# Editing a helical minibinder against a fimbrial usher protein

A surface built mostly of β-strands poses a mixed chemical problem: polar side chains and exposed backbone need hydrogen-bond partners, while the nonpolar patches between them need cover. Here an 86-residue minibinder presents two helices to such a site on the fimbria/pilus outer membrane usher protein of Enterobacterales.

Target sequence: MYNKRQMIQLNITQKIGDQSKLYIIGTNQRYWNSKKQANQLQIGLNTIIKGINLGLNYSLSKTSWNDSKDQMLAF

Starting binder: HLLSILKSLLKKQEKIKRRNKRFNKMIMREMEEELEELEAAESEESSEEASELRRDIRMQKRFNRQMNDKDDEAIESLEQLIALLS

The two are predicted to dock like this:
Amino acid sequence: MYNKRQMIQLNITQKIGDQSKLYIIGTNQRYWNSKKQANQLQIGLNTIIKGINLGLNYSLSKTSWNDSKDQMLAF
Amino acid sequence: HLLSILKSLLKKQEKIKRRNKRFNKMIMREMEEELEELEAAESEESSEEASELRRDIRMQKRFNRQMNDKDDEAIESLEQLIALLS
């Protein structure tokens, strides 16, 4: 009866030169006995331009629990 | 025109933040509801599974905070740049 699940997370930050960082964060949840799954991914860039920080990111999220139509690509 | 492009990007980043917040709230609600079910079952198997789920809830809360912080950083940086150019 119980539906076993697993969770995996990702968190990577990579410096690019002295002024920029690329980051990736993500998470996945998966259930064994059903097709229930939830996925989230965010990729972004932080940089400093003439002493001003600029951050931009893009996120993708999807679940089979609730077919959310609110998922949004930010590009 | 650079200023109008930045304002368009700000609106998009605000939309991303709102959608991320909504999605994260839904995920937390589903996980917490599952935890309530496991705790109500009152068995050794469900108790062990509840312990694992509590750990996963903590992991998801940390992820939600990280994502929100990055969304806030993006929005705040665009607001600052727009203010400087206005």

All structures and binding effects below come from computation, not from experiment. Each design is compared with the template, the best design so far. Residues belong to the binder unless labelled as the target's.

## D56M/Q66R

In helix 2, D56 forms a salt bridge with target R5, and Q66 grazes target N11 and I25. The predicted call on D56M/Q66R is no difference, so the template stays. M56 lies against target R5, Q6 and M7, R66 sits closer to target N11 and I25, and E30 takes over the salt bridge. The gains and losses may simply cancel.

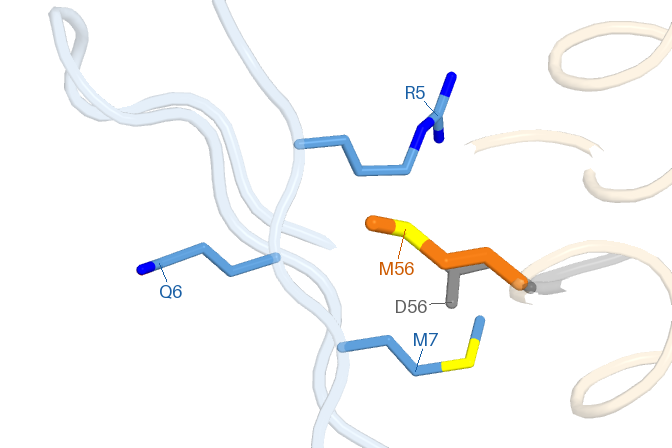
D56M beside target R5, Q6 and M7, with the old side chain gray, the new one orange and target residues blue. The close-ups each come from a single predicted structure, whose polar contacts are dashed; the discussion ignores those that don't recur across predictions.

## L38A/Q60N

L38 in helix 1 only brushes target Y2, while Q60 in helix 2 contacts target M7 and hydrogen-bonds to target Q29 and Q40. Grafting L38A/Q60N onto the template loosens its predicted grip. A38 has no steady contact, and N60 keeps only target M7. Asparagine is probably one methylene too short to reach the two glutamines.

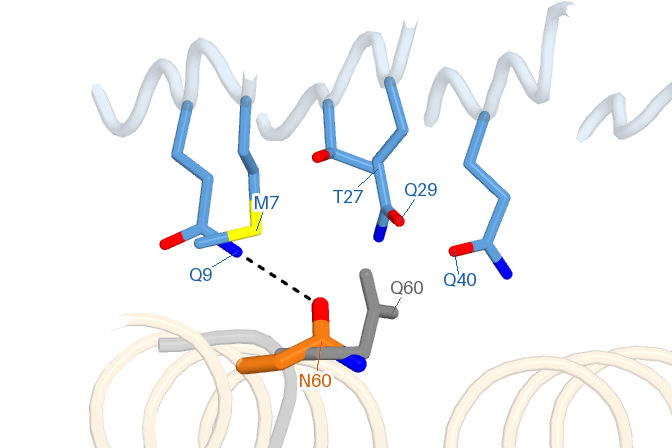
Q60N with target M7, Q29 and Q40.

## R19E/R22E

In helix 1, R19 touches target M72 and hydrogen-bonds to the backbone of target D70, whose side chain pairs with R22. Predicted affinity for the R19E/R22E variant stays about the same. Neither glutamate holds a contact, which suggests that the arginines contribute little in this template.

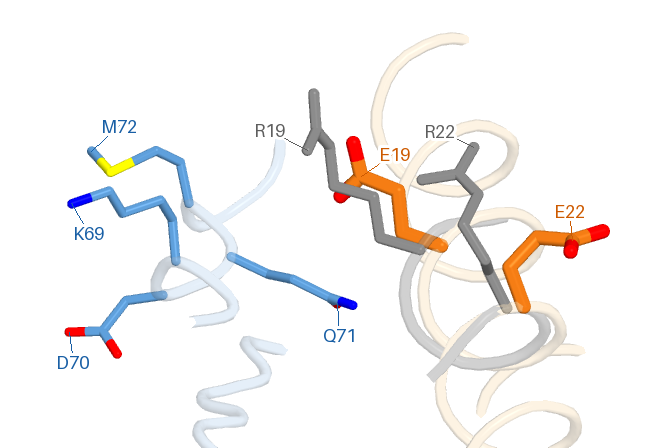
R19E/R22E near target D70 and M72.

## I16T/M26E

In helix 1, I16 rests on target A74, and M26 on target T63 and N66. I16T/M26E makes essentially no difference to modelled binding. T16 skims target N57 and S59, and E26 skims target N66, so the original nonpolar contacts appear dispensable at this stage.

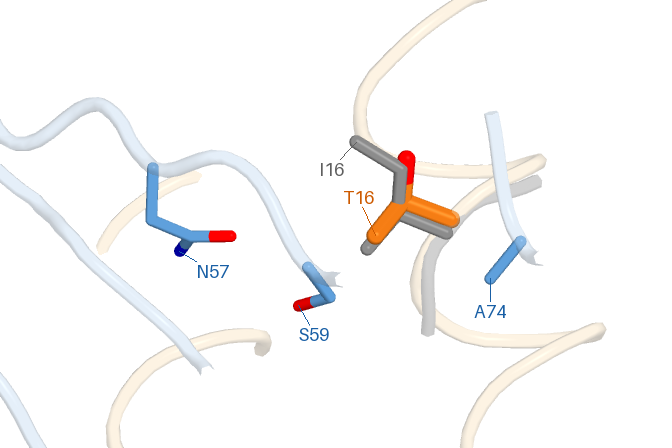
I16T with target N57, S59 and A74.

## E34L/M67R/E73S/A74V

E34 in helix 1 hydrogen-bonds to target Y31. In helix 2, M67 lies on target Q42, E73 hydrogen-bonds to target N46, and A74 grazes target G55–N57. Adding the four edits greatly weakens the predicted grip. R67 gains hydrogen bonds to target Q42, S59 and S61, and V74 presses on target G55 and N57, but positions 34 and 73 lose their hydrogen bonds. Those losses or the added bulk could be responsible.

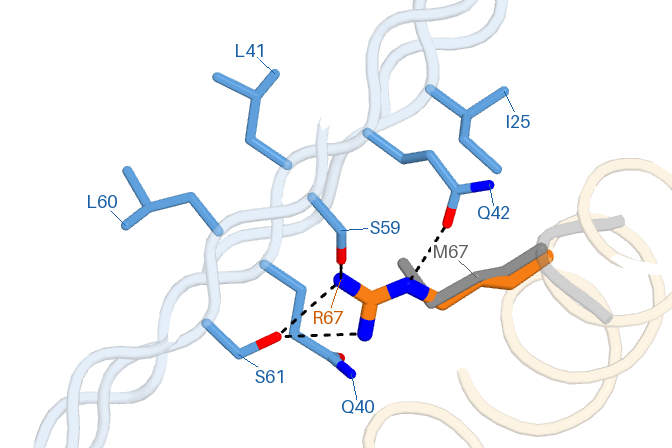
M67R among target I25, Q42, S59 and S61.

## I16Q/Q66M

I16 contacts target A74, and Q66 lightly touches target N11 and I25. Predicted affinity for I16Q/Q66M goes up, and this design becomes the template. Q16 hydrogen-bonds to the backbone of target N57 and S59 and to the N57 side chain, while M66 settles on target I25. A long amide probably satisfies strand backbone that threonine could not reach, although neither edit is tested alone.

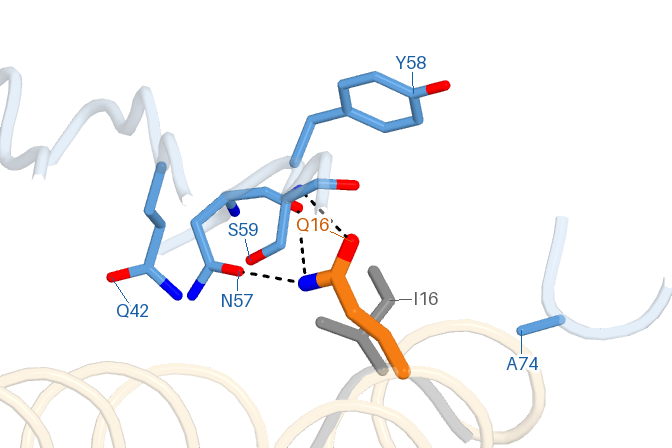
I16Q alongside target N57, Y58, S59 and A74.

## F23Y/E30F/D56M/K70H

In helix 1, F23 covers target Q40 and S61–T63, and E30 touches target W65. In helix 2, D56 pairs with target R5, while K70 meets target Y23 and makes a backbone hydrogen bond to target N57. The computed call is better, and all four edits join the template.

Y23 adds a hydrogen bond to the backbone of target S61. F30 nestles among target Y31, K36 and W65, and M56 spans target R5, M7 and Y31. H70 keeps the lysine's contacts, reaches target I25 and hydrogen-bonds to target Q42. Broader packing and new hydrogen bonds plausibly share the credit, even as M66 leaves target I25.

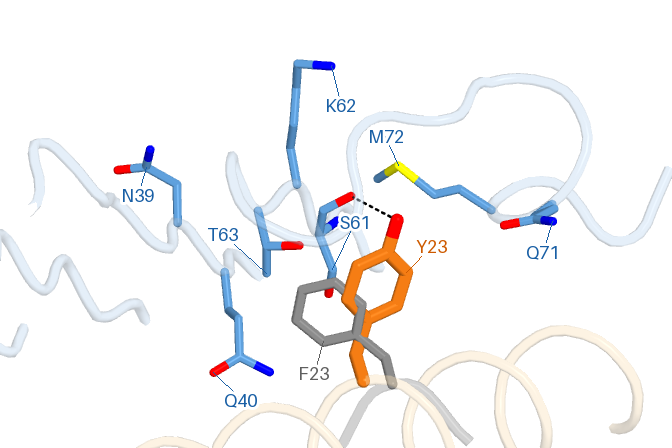
F23Y against target Q40, S61, K62 and T63.

## Y23S/F30I/L78K/L81Q

Y23 covers target S61–T63, and F30 meets target Y31, K36 and W65. Late in helix 2, L78 contacts target L54 and L56, and L81 contacts target I52. Grafting these edits onto the template loosens its modelled hold. S23, K78 and Q81 each form a hydrogen bond, but the original packing disappears, and I30 retains only target W65. The polar contacts seem a poor exchange for buried surface.

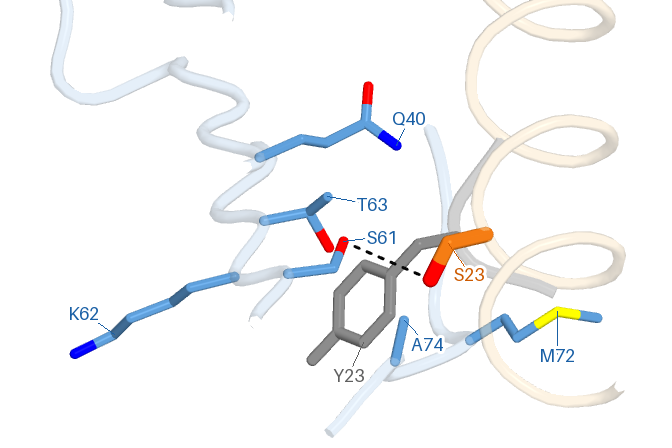
Y23S near target S61, K62 and T63.

## E34D/L53G/M56K/Q60N

E34 now pairs with target R5, and L53 in helix 2 brushes target R5 and Y31. M56 covers both of these and target M7, while Q60 bridges target Q29 and Q40. Predicted affinity for this variant falls. D34 keeps the salt bridge, but G53 touches nothing steadily, K56 leaves target Y31, and N60 again misses both glutamines. A lysine near target R5 and a glycine within a helix may add to the cost.

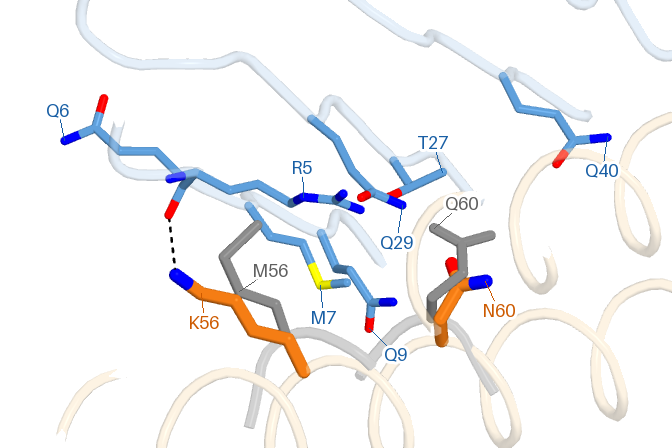
M56K/Q60N with target R5, M7, Q29 and Q40.

## Y23F/Q60M

Y23 hydrogen-bonds to the backbone of target S61, and Q60 to target Q29 and Q40. The predicted call on Y23F/Q60M is far worse. No reliable binding pose emerges, so new contacts cannot be assigned. Earlier designs dock with F23, which casts suspicion on methionine's inability to replace the glutamine's hydrogen bonds.

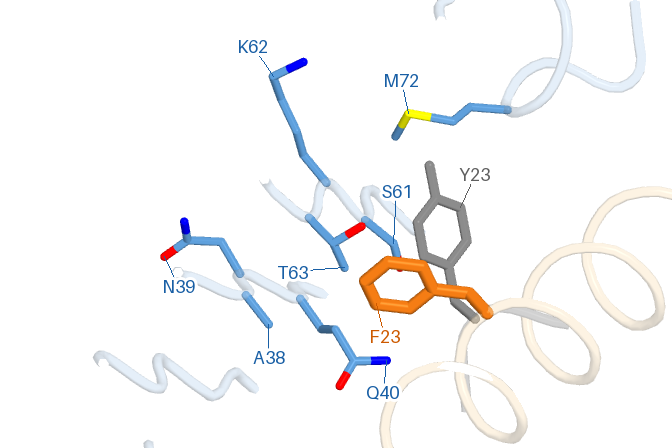
Y23F laid onto the template's pose, near target Q40, S61, K62 and T63.

## R19M/Y23F

In this template, R19 and Y23 both hydrogen-bond to the backbone of target S61. Introducing R19M/Y23F weakens the expected grip. F23 still covers target S61–T63, but M19 only grazes target Q71 and both hydrogen bonds vanish, the likely cost. The milder decline here further implicates Q60M in the previous design.

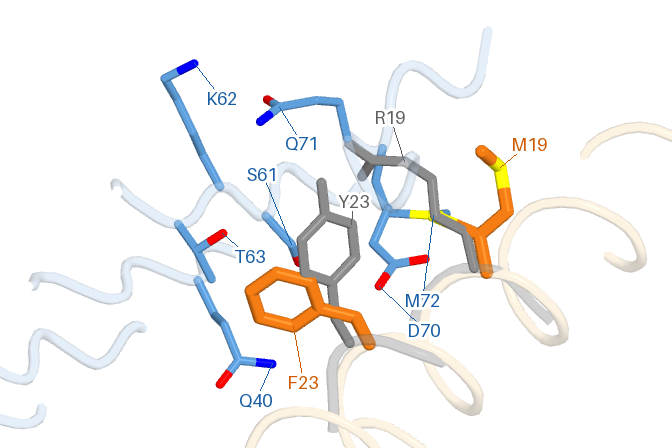
R19M/Y23F with target S61, K62, T63 and Q71.

## L38F/S77T

L38 brushes target R5, while S77 in helix 2 touches target L54 and hydrogen-bonds to the backbone of target G55. Predicted affinity for L38F/S77T goes down. F38 remains peripheral, and T77 keeps the serine's contacts while adding target N53. These local contacts do not explain the decline.

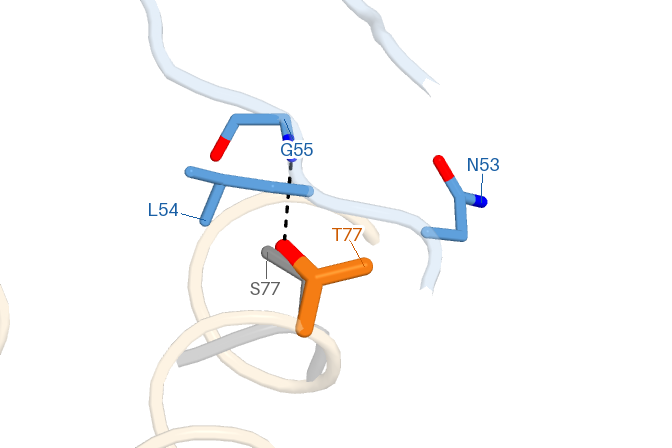
S77T beside target N53, L54 and G55.

## N20Y/E34A/E49Q/L53D

N20 in helix 1 hydrogen-bonds to target S59. E34, and E49 in helix 2, form salt bridges with target R5, which L53 skims; E49 also pairs with target K4. The modelled result for this set is worse. Y20 lies along target S59–S61 with a backbone hydrogen bond, and D53 pairs with target R5, but A34 and Q49 cannot form salt bridges. One new ion pair may not replace those lost.

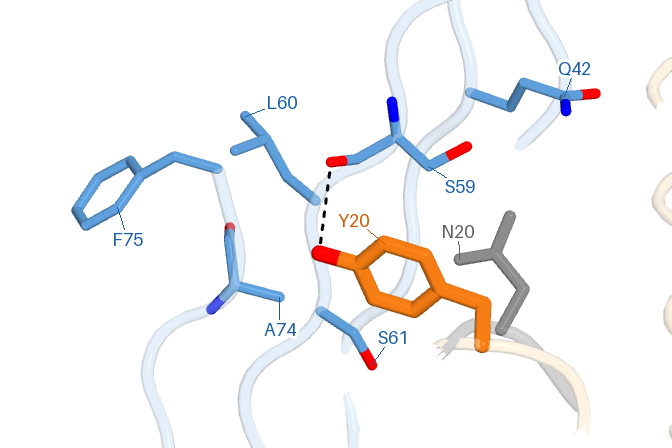
N20Y along target S59, L60 and S61.

## L53M/D71E/A74L/L81I

Along helix 2, L53 grazes target R5 and Y31, D71 hydrogen-bonds to target Q42, A74 skims target G55–N57, and L81 rests on target I52. Grafting in these edits loosens the predicted grip. M53 reaches target Y31, I81 keeps target I52, and L74 meets target G55, N57 and A74, but E71 loses its hydrogen bond. Q13 and Q16 also release the backbone of target N57, perhaps displaced by the leucine.

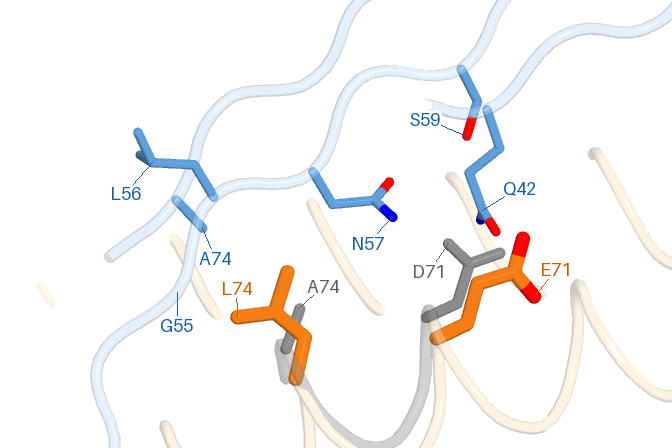
D71E/A74L with target Q42, G55, N57 and A74.

## I27V/M67F/H70K/A74P

I27 in helix 1 contacts target A38, Q40 and T63. M67 and H70 meet target Q42, and A74 lies near target G55–N57. Predicted affinity for this variant drops sharply. V27 shifts to target W65, K70 gives up target I25 and Q42, and F67 spreads over target I25, Q40 and Q42. P74 touches target G55 and L56 but probably distorts the helix, compounding the lost contacts.

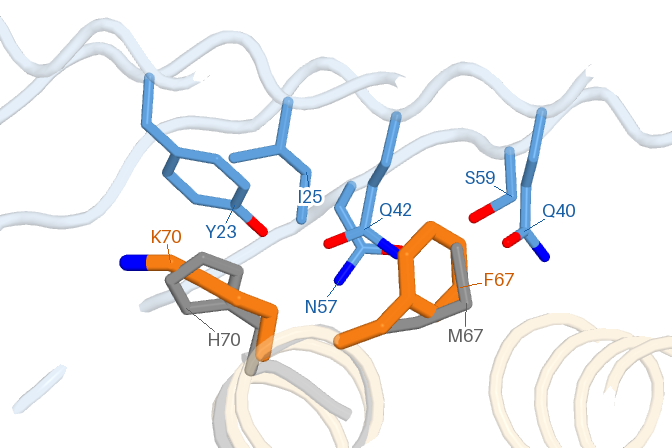
M67F/H70K among target Y23, I25, Q40, Q42 and N57.

## Q13L/R19L/F30Y/M56F

In helix 1, Q13 and R19 hydrogen-bond to the backbone of target N57 and S61, respectively. F30 and M56 both contact target Y31. The computed call on the four edits is worse. Neither leucine can make those hydrogen bonds, Y30 keeps only target W65, and F56 trades target Y31 for Q6. Unpaired backbone and an uncovered tyrosine are both plausible causes.

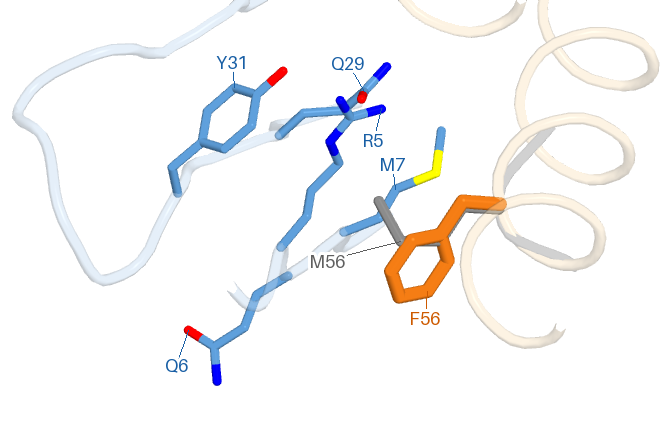
M56F near target R5, Q6, M7 and Y31.

## Q13T/R19H/F63N/D71S

Q13, R19 and D71 hydrogen-bond to target N57, S61 and Q42, respectively, while F63 in helix 2 covers target I25–T27 and Q40. These edits greatly loosen the template's modelled hold. H19 and S71 preserve their hydrogen bonds, but T13 only grazes target N57, and N63 offers just a hydrogen bond to target T27. A ring probably suits the flat patch around target G26 much better than a small amide.

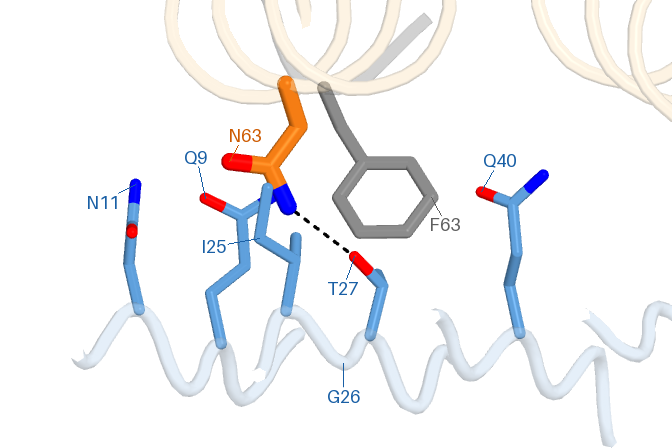
F63N over target I25, G26, T27 and Q40.

## F30Y/A74K

F30 sits among target Y31, K36 and W65, and A74 skims target G55–N57. Predicted affinity for F30Y/A74K decreases. K74 lies along that strand and hydrogen-bonds to target N46, whereas Y30 again contacts only target W65. The added hydroxyl may turn the ring away, or the lysine may crowd the strand.

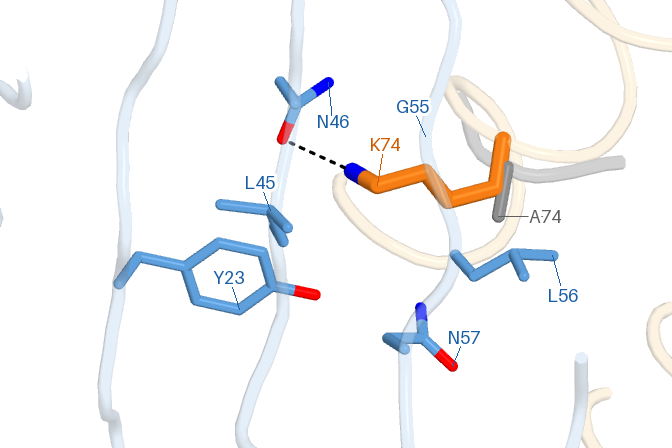
A74K with target N46, G55, L56 and N57.

## R19M/L38F/F63L/A74I

R19 hydrogen-bonds to the backbone of target S61, and F63 covers target I25–T27 and Q40. L38 lightly touches target R5, as A74 does target G55–N57. The predicted call is far worse. M19 moves to target M72–A74, F38 makes no steady contact, and I74 presses on target G55 and L56. L63 gains target Q9 but leaves G26 and Q40, suggesting that hydrophobicity cannot substitute for a flat ring, though the other edits may contribute.

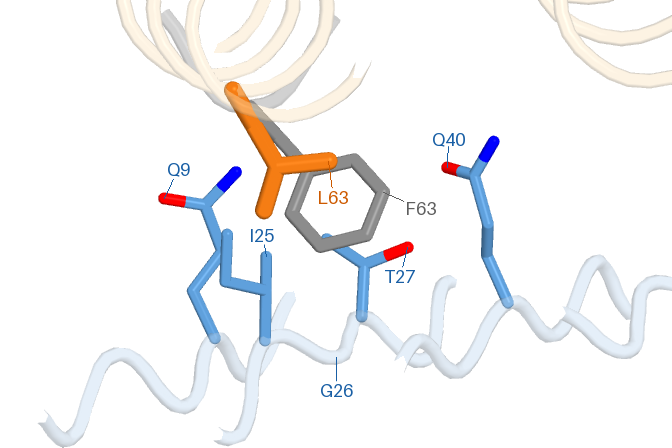
F63L with target Q9, I25, G26, T27 and Q40.

## The resulting design

The best design carries I16Q/F23Y/E30F/D56M/Q66M/K70H. Its predicted binding is far better than that of the starting binder, and its interface is modelled with confidence.

Final binder: HLLSILKSLLKKQEKQKRRNKRYNKMIMRFMEEELEELEAAESEESSEEASELRRMIRMQKRFNRMMNDHDDEAIESLEQLIALLS

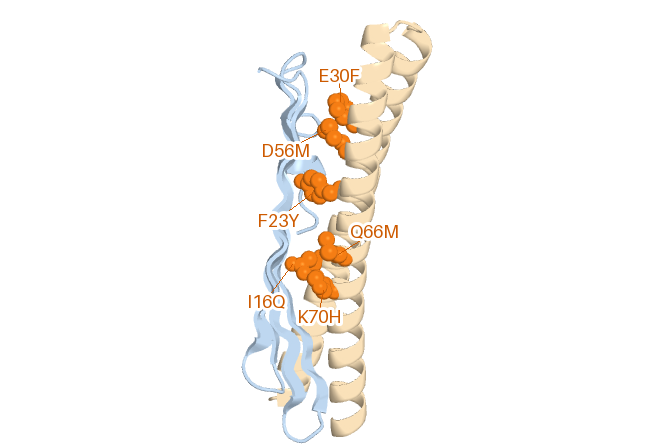
The whole final complex, with the target pale blue, the binder pale orange and side chains that differ from the start shown as orange spheres.

## What this target wants from a binder

Because edits come in groups, single-position preferences remain inferences. On helix 1, the predictions favor side chains that hydrogen-bond to the target's backbone from N57 to S61, as Q13, Q16, R19 and Y23 do. They also favor phenylalanine at 30, between target Y31 and W65.

On helix 2, they favor a full-length glutamine at 60 for target Q29 and Q40, a flat ring at 63 over target G26, and histidine at 70 beside target Q42. Methionine at 56 suits target M7 and Y31, acids at 34 and 49 complement target K4 and R5, and leucines at 78 and 81 cover target I52, L54 and L56.

The predictions argue against shortening Q60 or removing its amide, replacing the ring at 63, and trading nonpolar packing for isolated hydrogen bonds. Position 74 appears best left as alanine: every larger residue tried there adds contact, yet belongs to a design predicted to bind less well.